Researcher: The target is a DUF2147 domain-containing protein from Roseovarius: MLKSGKKEARPMRLAISCAIILGLTGAAMADPATGTWQTEPDKKGIIAYVNVYDCGDAVCGEITRTFNSQGQEIKAASLGHTVIRNATPTGNGKYEGRAWIPAHQREYPAGMTLRGDRMTVRGCMGPICMSQNWTRIQ

The starting design is a 77-residue minibinder: MKLTKEQKENKKRMAEYAIKINEYEDRKQAKLARGEITEKELAQVIKDVNKVLEIFLLHKGANAILLFEKIGFDPSD

Structure prediction before any mutation:
């Protein structure tokens, strides 16, 4: 005597349109210059990591790590200083703002030219402008 | 303090050279953007420019001008 079992399967194949309505609404796109950048060595061979972040309609940069010429992390005097200040995009990957030079305790006109994972940073003292290349770390 | 006529003329020449040096580097960055030179080539340009500018800061501009000519910079290039 076969018992006709109830074949009530509960297929949970309801097409749940899990359209999470709250997708990426409200997410702001970070400026392409944001991230962590490595400076060229200074005259003492000290390298810095600069955290570039959005600050209003501009970008700013703070030295977050410093290393000696042997690659050892140290606490250089520049550590914690905001060395890129209010750099505003001017188009074509270029920025204009100011640079704080800790050794001079002074702020100078500065420009940046972003090229993906490379950036040329230029600071001017009167008619003399000097540049260095920064490399993206993260 | 009053500058002599010669000192005023020398100061003007130095400012003009600094402007030309910046324009030269700007032209090389534009060449990089057009794919005409590499990142390594731009890095070398910046290194050479910094050597000239360092001498310019440490010495009278005449010495920097002579070095600029010796390393073969063509500001019109």
């Amino acid at each position: 005597m076969l018992k006709s079992g109830k074949k009530e399967a509960r297929p949970m194949r309801l097409a749940i349109s899990c359209a999470i309505i709250l997708g990426l609404t409200g997410a702001a796109m970070a400026d392409p210059a944001t991230g962590t950048w490595q400076t060229e060595p200074d005259k003492k061979g000290i390298i810095a990591y600069v955290n570039v972040y959005d600050c209003g309609d501009a970008v700013c940069g703070e030295i977050t790590r410093t290393f000696n010429s042997q690659g050892q992390e140290i606490k250089a005097a520049s550590l914690g200083h905001t060395v890129i200040r209010n750099a505003t995009p001017t188009g074509n990957g270029k920025y204009e703002g100011r640079a704080w030079i800790p050794a001079h305790q002074r702020e100078y006109p500065a420009g940046m030219t972003l090229r993906g994972d490379r950036m040329t940073v230029r600071g001017c003292m009167g008619p003399i402008c000097m540049s260095q290349n920064w490399t993206r770390i993260q | 303090m009053k500058l002599t006529k010669e000192q005023k003329e020398n100061k003007k020449r130095m400012a003009e050279y600094a402007i030309k040096i910046n324009e030269y580097e700007d032209r090389k960055q534009a060449k990089l953007a057009r794919g005409e030179i590499t990142e390594k080539e731009l890095a070398q340009v910046i290194k050479d420019v910094n050597k000239v500018l360092e001498i310019f800061l440490l010495h009278k501009g005449a010495n920097a001008i002579l070095l600029f000519e010796k390393i073969g910079f063509d500001p019109s290039d």

Where do they meet?

Modeller: Every structure and binding effect here is predicted; none is measured. Two binder helices lie against a site made mostly of strands. The target offers a nonpolar patch around Pro127, Ile128 and Met130, polar groups at Thr113 and Ser131, and positive charges at Lys43, Arg115, Arg118 and Arg122. All swaps are in the binder, and residues numbered above 77 are always the target's.

Researcher: Asn22 in helix 1 rests against Cys129, and Phe56 in helix 2 against Ile128. Do N22H and F56H strengthen or weaken the predicted complex?

Modeller: They weaken it in the prediction, so the start remains the working design. No reliable pose emerges to show why.

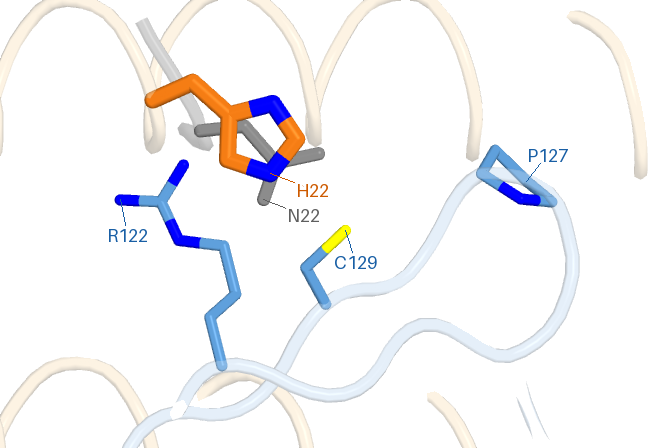
N22H near Arg122, Pro127 and Cys129, with the old side chain gray, the new one orange and target residues blue. In every panel, a dashed line is a polar contact in that particular model; some don't hold up in repeat predictions, and the text doesn't count them.

Researcher: Gln29 hydrogen-bonds to Thr113, while Glu39 forms a salt bridge with Arg115 and touches Arg118. Is Q29S with E39Y a gain in computed affinity?

Modeller: No, computed affinity falls. The pose is uncertain, but losing the negative charge beside two arginines may contribute.

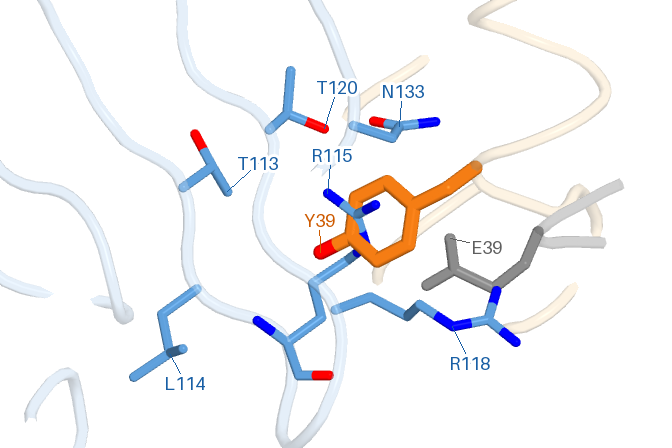
E39Y laid onto the earlier pose, near Arg115 and Arg118.

Researcher: In helix 2, Leu42 grazes Arg115 and Thr120, Leu53 lies against Ile128 and Met130, and Leu58 has no lasting contact. Does the L42F, L53Q, L58E variant retain less predicted affinity?

Modeller: No, it is predicted to hold far more, and becomes the working design. Phe42 meets Thr120 and Asn133, and Gln29 settles against Thr113. Gln53 keeps leucine's contacts and hydrogen-bonds to the Cys129 backbone, while Glu58 has no steady partner. Satisfying a strand's backbone without sacrificing packing plausibly helps, though no swap is isolated.

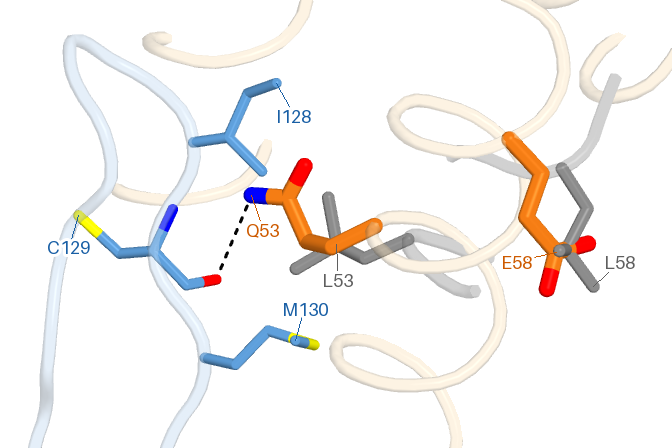
L53Q and L58E, shown with Ile128, Cys129 and Met130.

Researcher: Ala18 nestles against Pro127 and Ile128; Glu54 pairs with target Lys43 and touches Met130. Are A18K and E54P likely to make the binder stickier?

Modeller: No, it is expected to be far less sticky, and has no dependable pose. Lysine may crowd the patch, while proline removes a charge and tends to disrupt helices.

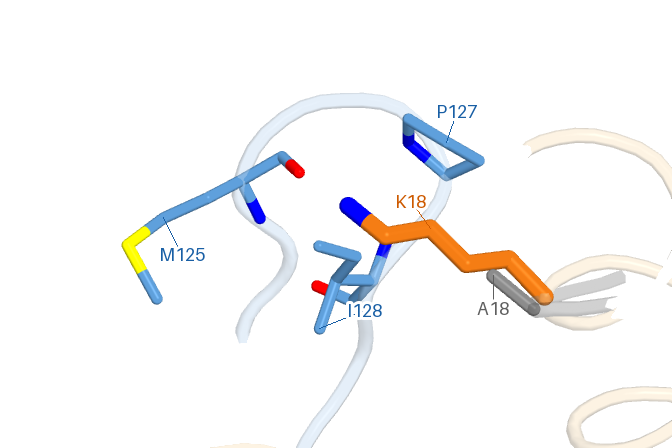
A18K laid onto the earlier pose, near Met125, Pro127 and Ile128.

Researcher: Phe42 contacts Thr120 and Asn133, and Ile46 contacts Ser131. Could F42Y and I46Y cost some predicted grip?

Modeller: Yes, the modelled grip loosens greatly. Tyr42 only brushes Arg115 and Thr120. Tyr46 spreads across Ser131, Gln132 and Asn133, hydrogen-bonding to target Glu40 and the Asn133 backbone. Despite those bonds, two large rings a turn apart may fit poorly.

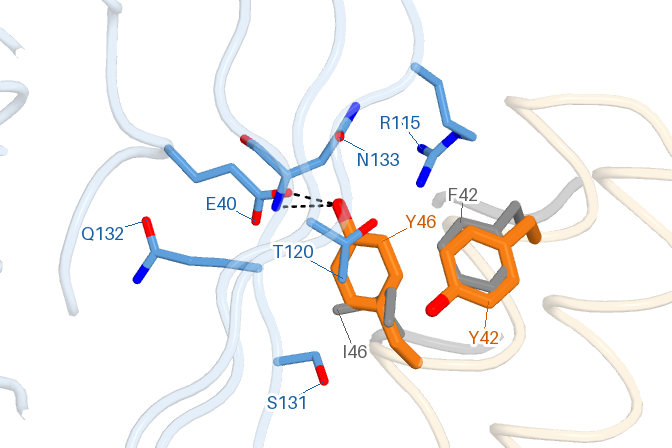
I46Y and F42Y with target Glu40, Thr120, Ser131 and Asn133.

Researcher: Gln29 hydrogen-bonds to Lys94, Thr113 and Thr120, and Gln53 to the Cys129 backbone. Do Q29E and Q53R make the modelled binder stickier?

Modeller: No, it is predicted to be about equally sticky, so neither is kept. Glu29 gains salt bridges to Lys94 and Arg115. Arg53 keeps the backbone bond and adds one to Ser131, but approaches the positive Arg122. Asn22 loses Cys129, and Glu54 its bridge to target Lys43. Gains and losses may cancel.

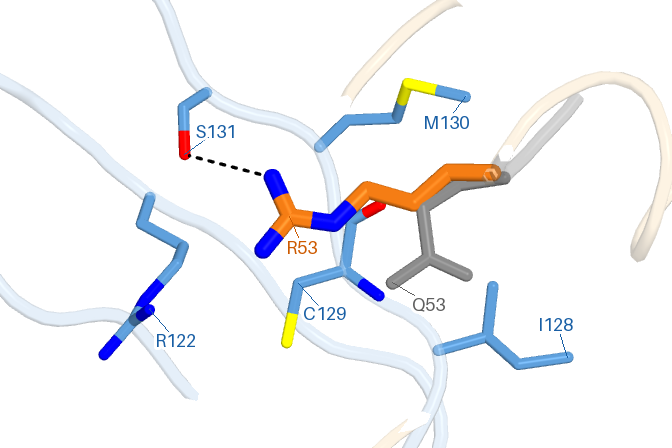
Q53R with Arg122, Cys129, Met130 and Ser131.

Researcher: Glu39 pairs with Arg115, Ile46 touches Ser131, and Leu57 covers Met125 and Ile128. Do E39R, I46V and L57Y strengthen or weaken the predicted complex?

Modeller: They are predicted to weaken it severely, leaving no trustworthy pose. Repulsion between Arg39 and the target's arginines is one possible cause.

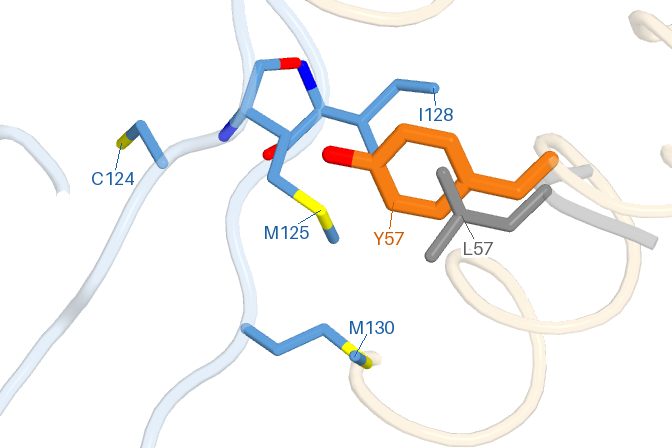
L57Y laid onto the earlier pose, near Met125, Ile128 and Met130.

Researcher: Gln29 bonds to Lys94, Thr113 and Thr120, Gln53 bonds to Cys129, and Leu57 meets Met125 and Ile128. Do Q29F, Q53S and L57V bring a computed gain in affinity?

Modeller: No, computed affinity drops sharply. The placement is unresolved, but phenylalanine cannot make glutamine's hydrogen bonds, and the two shorter side chains may lose packing.

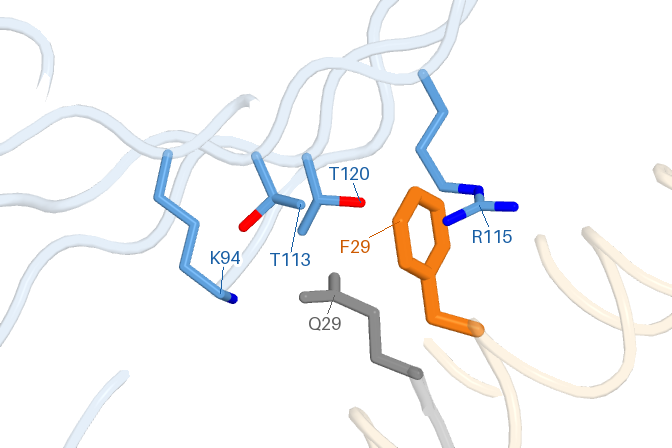
Q29F with Lys94, Thr113, Arg115 and Thr120.

Researcher: Met14 has no persistent target contact, and Phe42 rests on Thr120 and Asn133. Does the M14I, F42L variant retain less predicted affinity than the working design?

Modeller: No, it is predicted to hold more, and both swaps carry forward. Ile14 just reaches Ile128, the restored Leu42 skims Arg115, Thr120 and Asn133, and Gln29 eases off Thr113. These light contacts do not explain the gain.

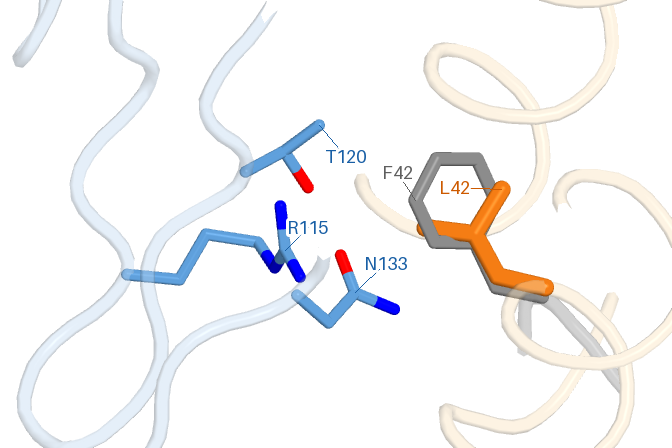
F42L with Arg115, Thr120 and Asn133.

Researcher: Leu32 leans on Arg115, Glu39 pairs with it, and Leu57 contacts Met125 and Ile128. Are L32E, E39Q and L57F likely to make the binder stickier?

Modeller: No, far less sticky, by prediction. Glu32 bridges to Arg115 and Arg118, but Gln39 retains only Arg118 and Phe57 only Met125. Gln53 and Glu54 both lose Met130. The new salt bridges apparently cannot offset the lost bridge and nonpolar packing.

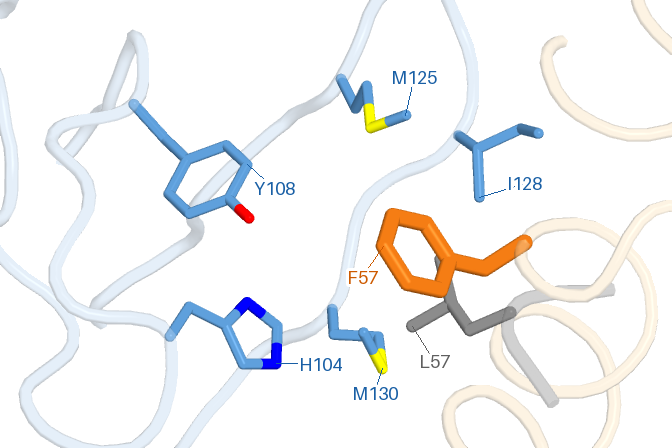
L57F with Met125, Ile128 and Met130.

Researcher: Gln29 now only grazes Thr113, Thr120 and Arg122, and binder Ala43 grazes Asn133. Could Q29Y and A43Y cost some predicted grip?

Modeller: Yes, the computed grip loosens a great deal. Tyr29 lies against Thr113 and Thr120, and binder Tyr43 against Arg118 and Asn133. The added contacts leave the loss unexplained, though bulk may be unwelcome here.

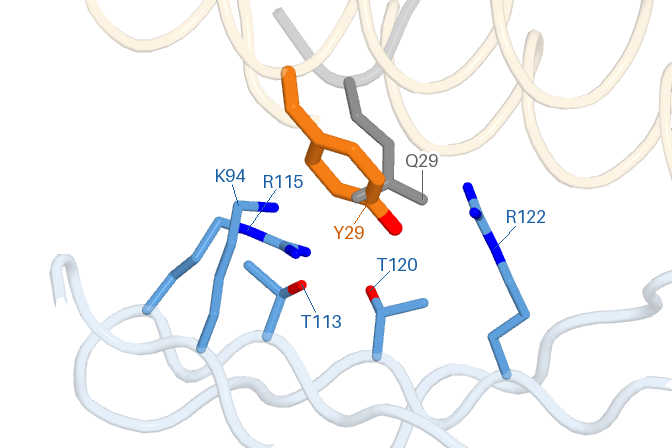
Q29Y with Thr113, Thr120 and Arg122.

Researcher: Ala18 sits against Pro127 and Ile128, while Leu42 skims Arg115, Thr120 and Asn133. Do A18K and L42F make the modelled binder stickier?

Modeller: No, it is predicted to be much less sticky, with no credible pose. Phe42 is tolerated in an earlier working design, so suspicion falls on a long, charged lysine against the nonpolar patch.

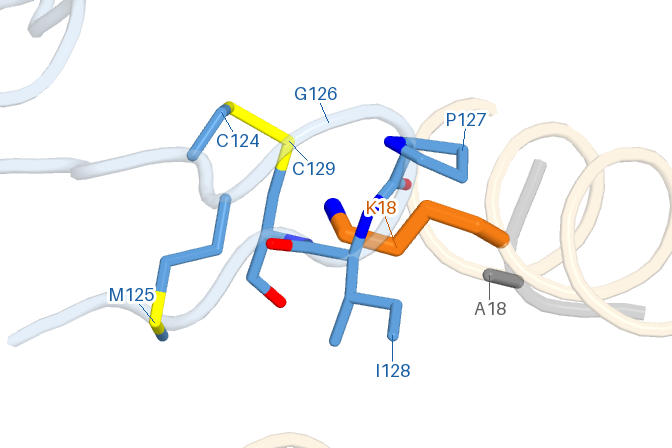
A18K laid onto the earlier pose, near Gly126, Pro127 and Ile128.

Researcher: Ala33 and Lys51 lack steady target contacts; Gln53 touches Ile128 and Met130 and bonds to Cys129. Do A33D, K51E and Q53R strengthen or weaken the predicted complex?

Modeller: They weaken it in the model. Asp33 brushes Arg115, and Glu51 finds no partner. Arg53 again bonds to Cys129 and Ser131 close to Arg122, while Ile19 loses Pro127 and Asn22 loses Cys129. Repulsion may go uncompensated this time, without Glu29's salt bridges.

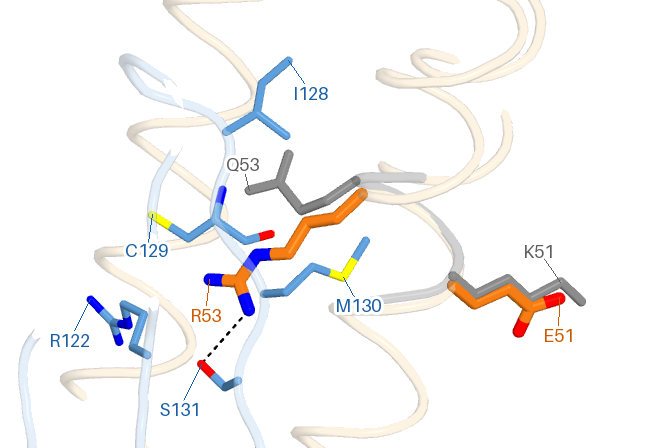
Q53R and K51E, shown with Arg122, Cys129 and Ser131.

Researcher: Ile19 contacts Pro127, while binder Leu42 and Ala43 both lightly touch Asn133. Are I19L, L42F and A43I together a computed gain in affinity?

Modeller: No, they reduce predicted affinity. Leu19 keeps Pro127, Phe42 leans on Arg115, and binder Ile43 hardly reaches Asn133. The contacts offer no clear cause.

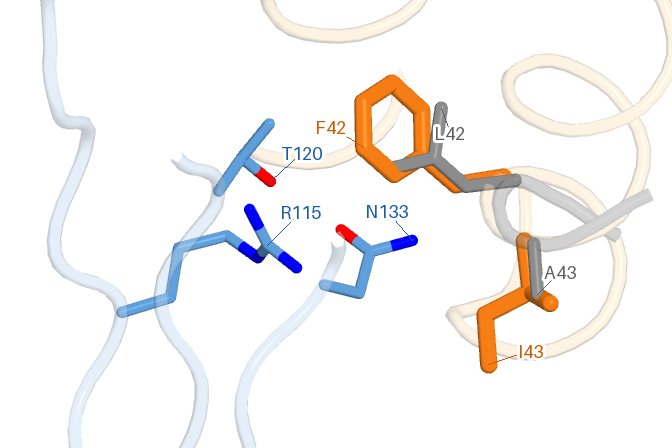
L42F and A43I with Arg115, Thr120 and Asn133.

Researcher: Asp26 pairs with Arg122, Ile46 touches Ser131, and Glu54 pairs with target Lys43. Does the D26Q, I46T, E54D variant retain less predicted affinity?

Modeller: Yes, it is expected to retain far less. Asp54 preserves glutamate's contacts and Thr46 adds a hydrogen bond to Asn133, but Gln26 scarcely meets Arg122. That missing salt bridge is the likeliest contributor.

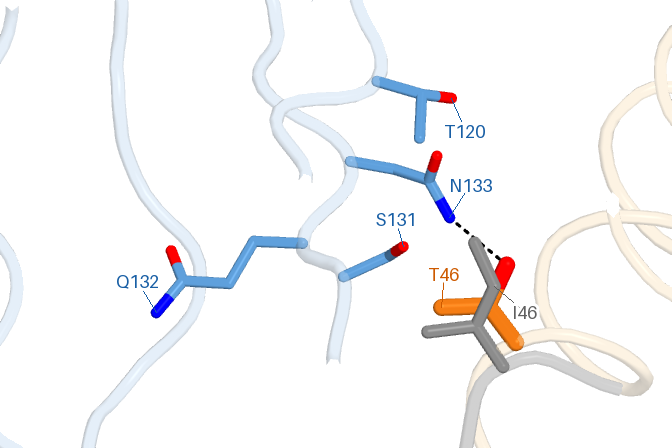
I46T with Ser131, Gln132 and Asn133.

Researcher: Gln53 spans Ile128 to Met130, Phe56 touches Ile128, and Glu58 now pairs with target Lys43. Are Q53H, F56M and E58R likely to make the binder stickier?

Modeller: No, the prediction is far less sticky. His53 keeps the Cys129 backbone bond but loses Met130, Met56 still meets Ile128, and Ile19 leaves Pro127. Arg58 has no stable contact, so reversing a charge near the target's lysine probably contributes.

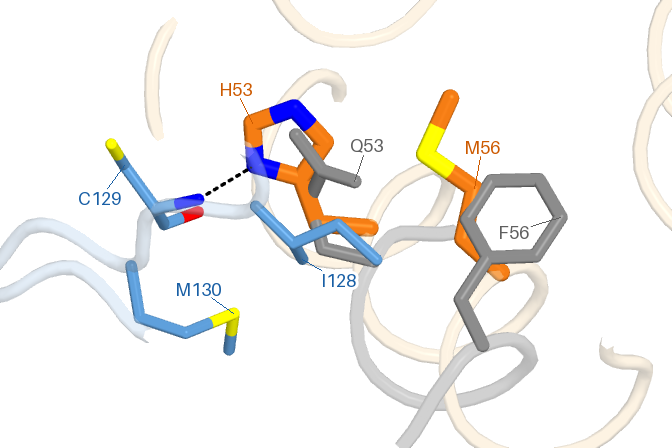
Q53H and F56M with Ile128, Cys129 and Met130.

Researcher: Ala18 contacts Pro127 and Ile128, and Leu57 contacts Met125 and Ile128. Could A18F and L57E cost some predicted grip?

Modeller: Yes, the modelled grip loosens, and the binder sits differently. Phe18 covers Met125 through Ile128, while Glu57 bridges to Arg98 and touches Pro109. Added bulk and charge at the nonpolar patch may force a poorer arrangement.

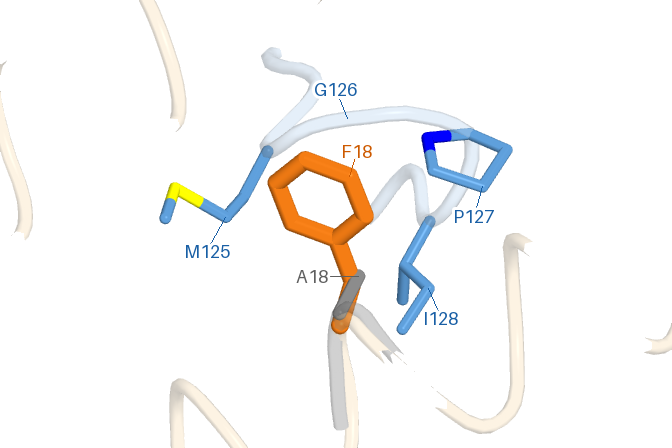
A18F near Met125, Pro127 and Ile128, with the old binder laid onto the new pose.

Researcher: Ile19 rests on Pro127, Glu39 engages Arg115 and Arg118, and Gln53 spans Ile128 to Met130. Do I19V, E39N and Q53H make the modelled binder stickier?

Modeller: No, it is computed to be much less sticky. His53 keeps glutamine's contacts, but Val19 only grazes Pro127, and Asn39 only Arg118. The salt bridges from position 39 to Arg115 and from Glu54 to target Lys43 both disappear, which may explain much of the loss.

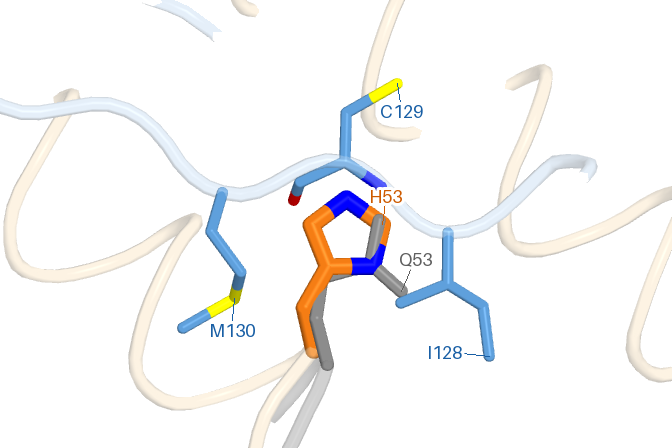
Q53H with Ile128, Cys129 and Met130.

Researcher: Which variant ranks highest overall?

Modeller: The one carrying M14I, L53Q and L58E, with leucine back at 42. Its interface is confidently modelled, and it is predicted to bind far better than the start: MKLTKEQKENKKRIAEYAIKINEYEDRKQAKLARGEITEKELAQVIKDVNKVQEIFLEHKGANAILLFEKIGFDPSD

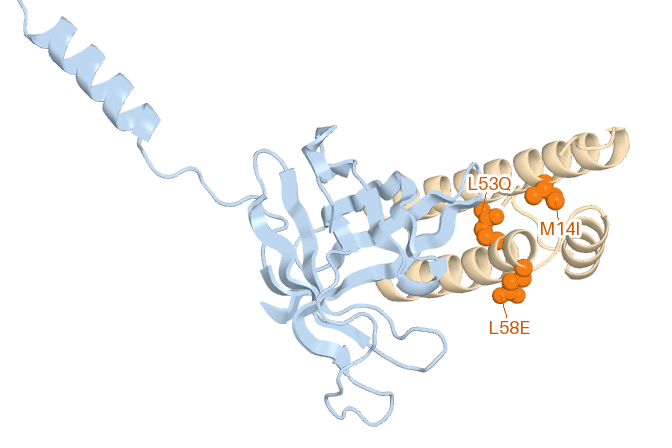
The final complex, with the target pale blue, the binder pale orange and side chains differing from the start as orange spheres.

Researcher: What does this target want from a binder?

Modeller: The predictions favor acidic side chains facing its positive charges: Glu25 and Asp26 at Arg122, Glu39 at Arg115, and Glu54 and Glu58 at target Lys43. Around Pro127 and Ile128, they favor a small Ala18 with nonpolar Ile19, Phe56 and Leu57. The amides of Asn22, Asn50 and Gln53 hydrogen-bond to the target's backbone, with Ile46 packed alongside.

They disfavor removing those acids, putting bulk at 18 or charge at 57, and adding large rings at binder positions 29, 43 and 46. Since every variant combines swaps, each single-position preference remains an inference.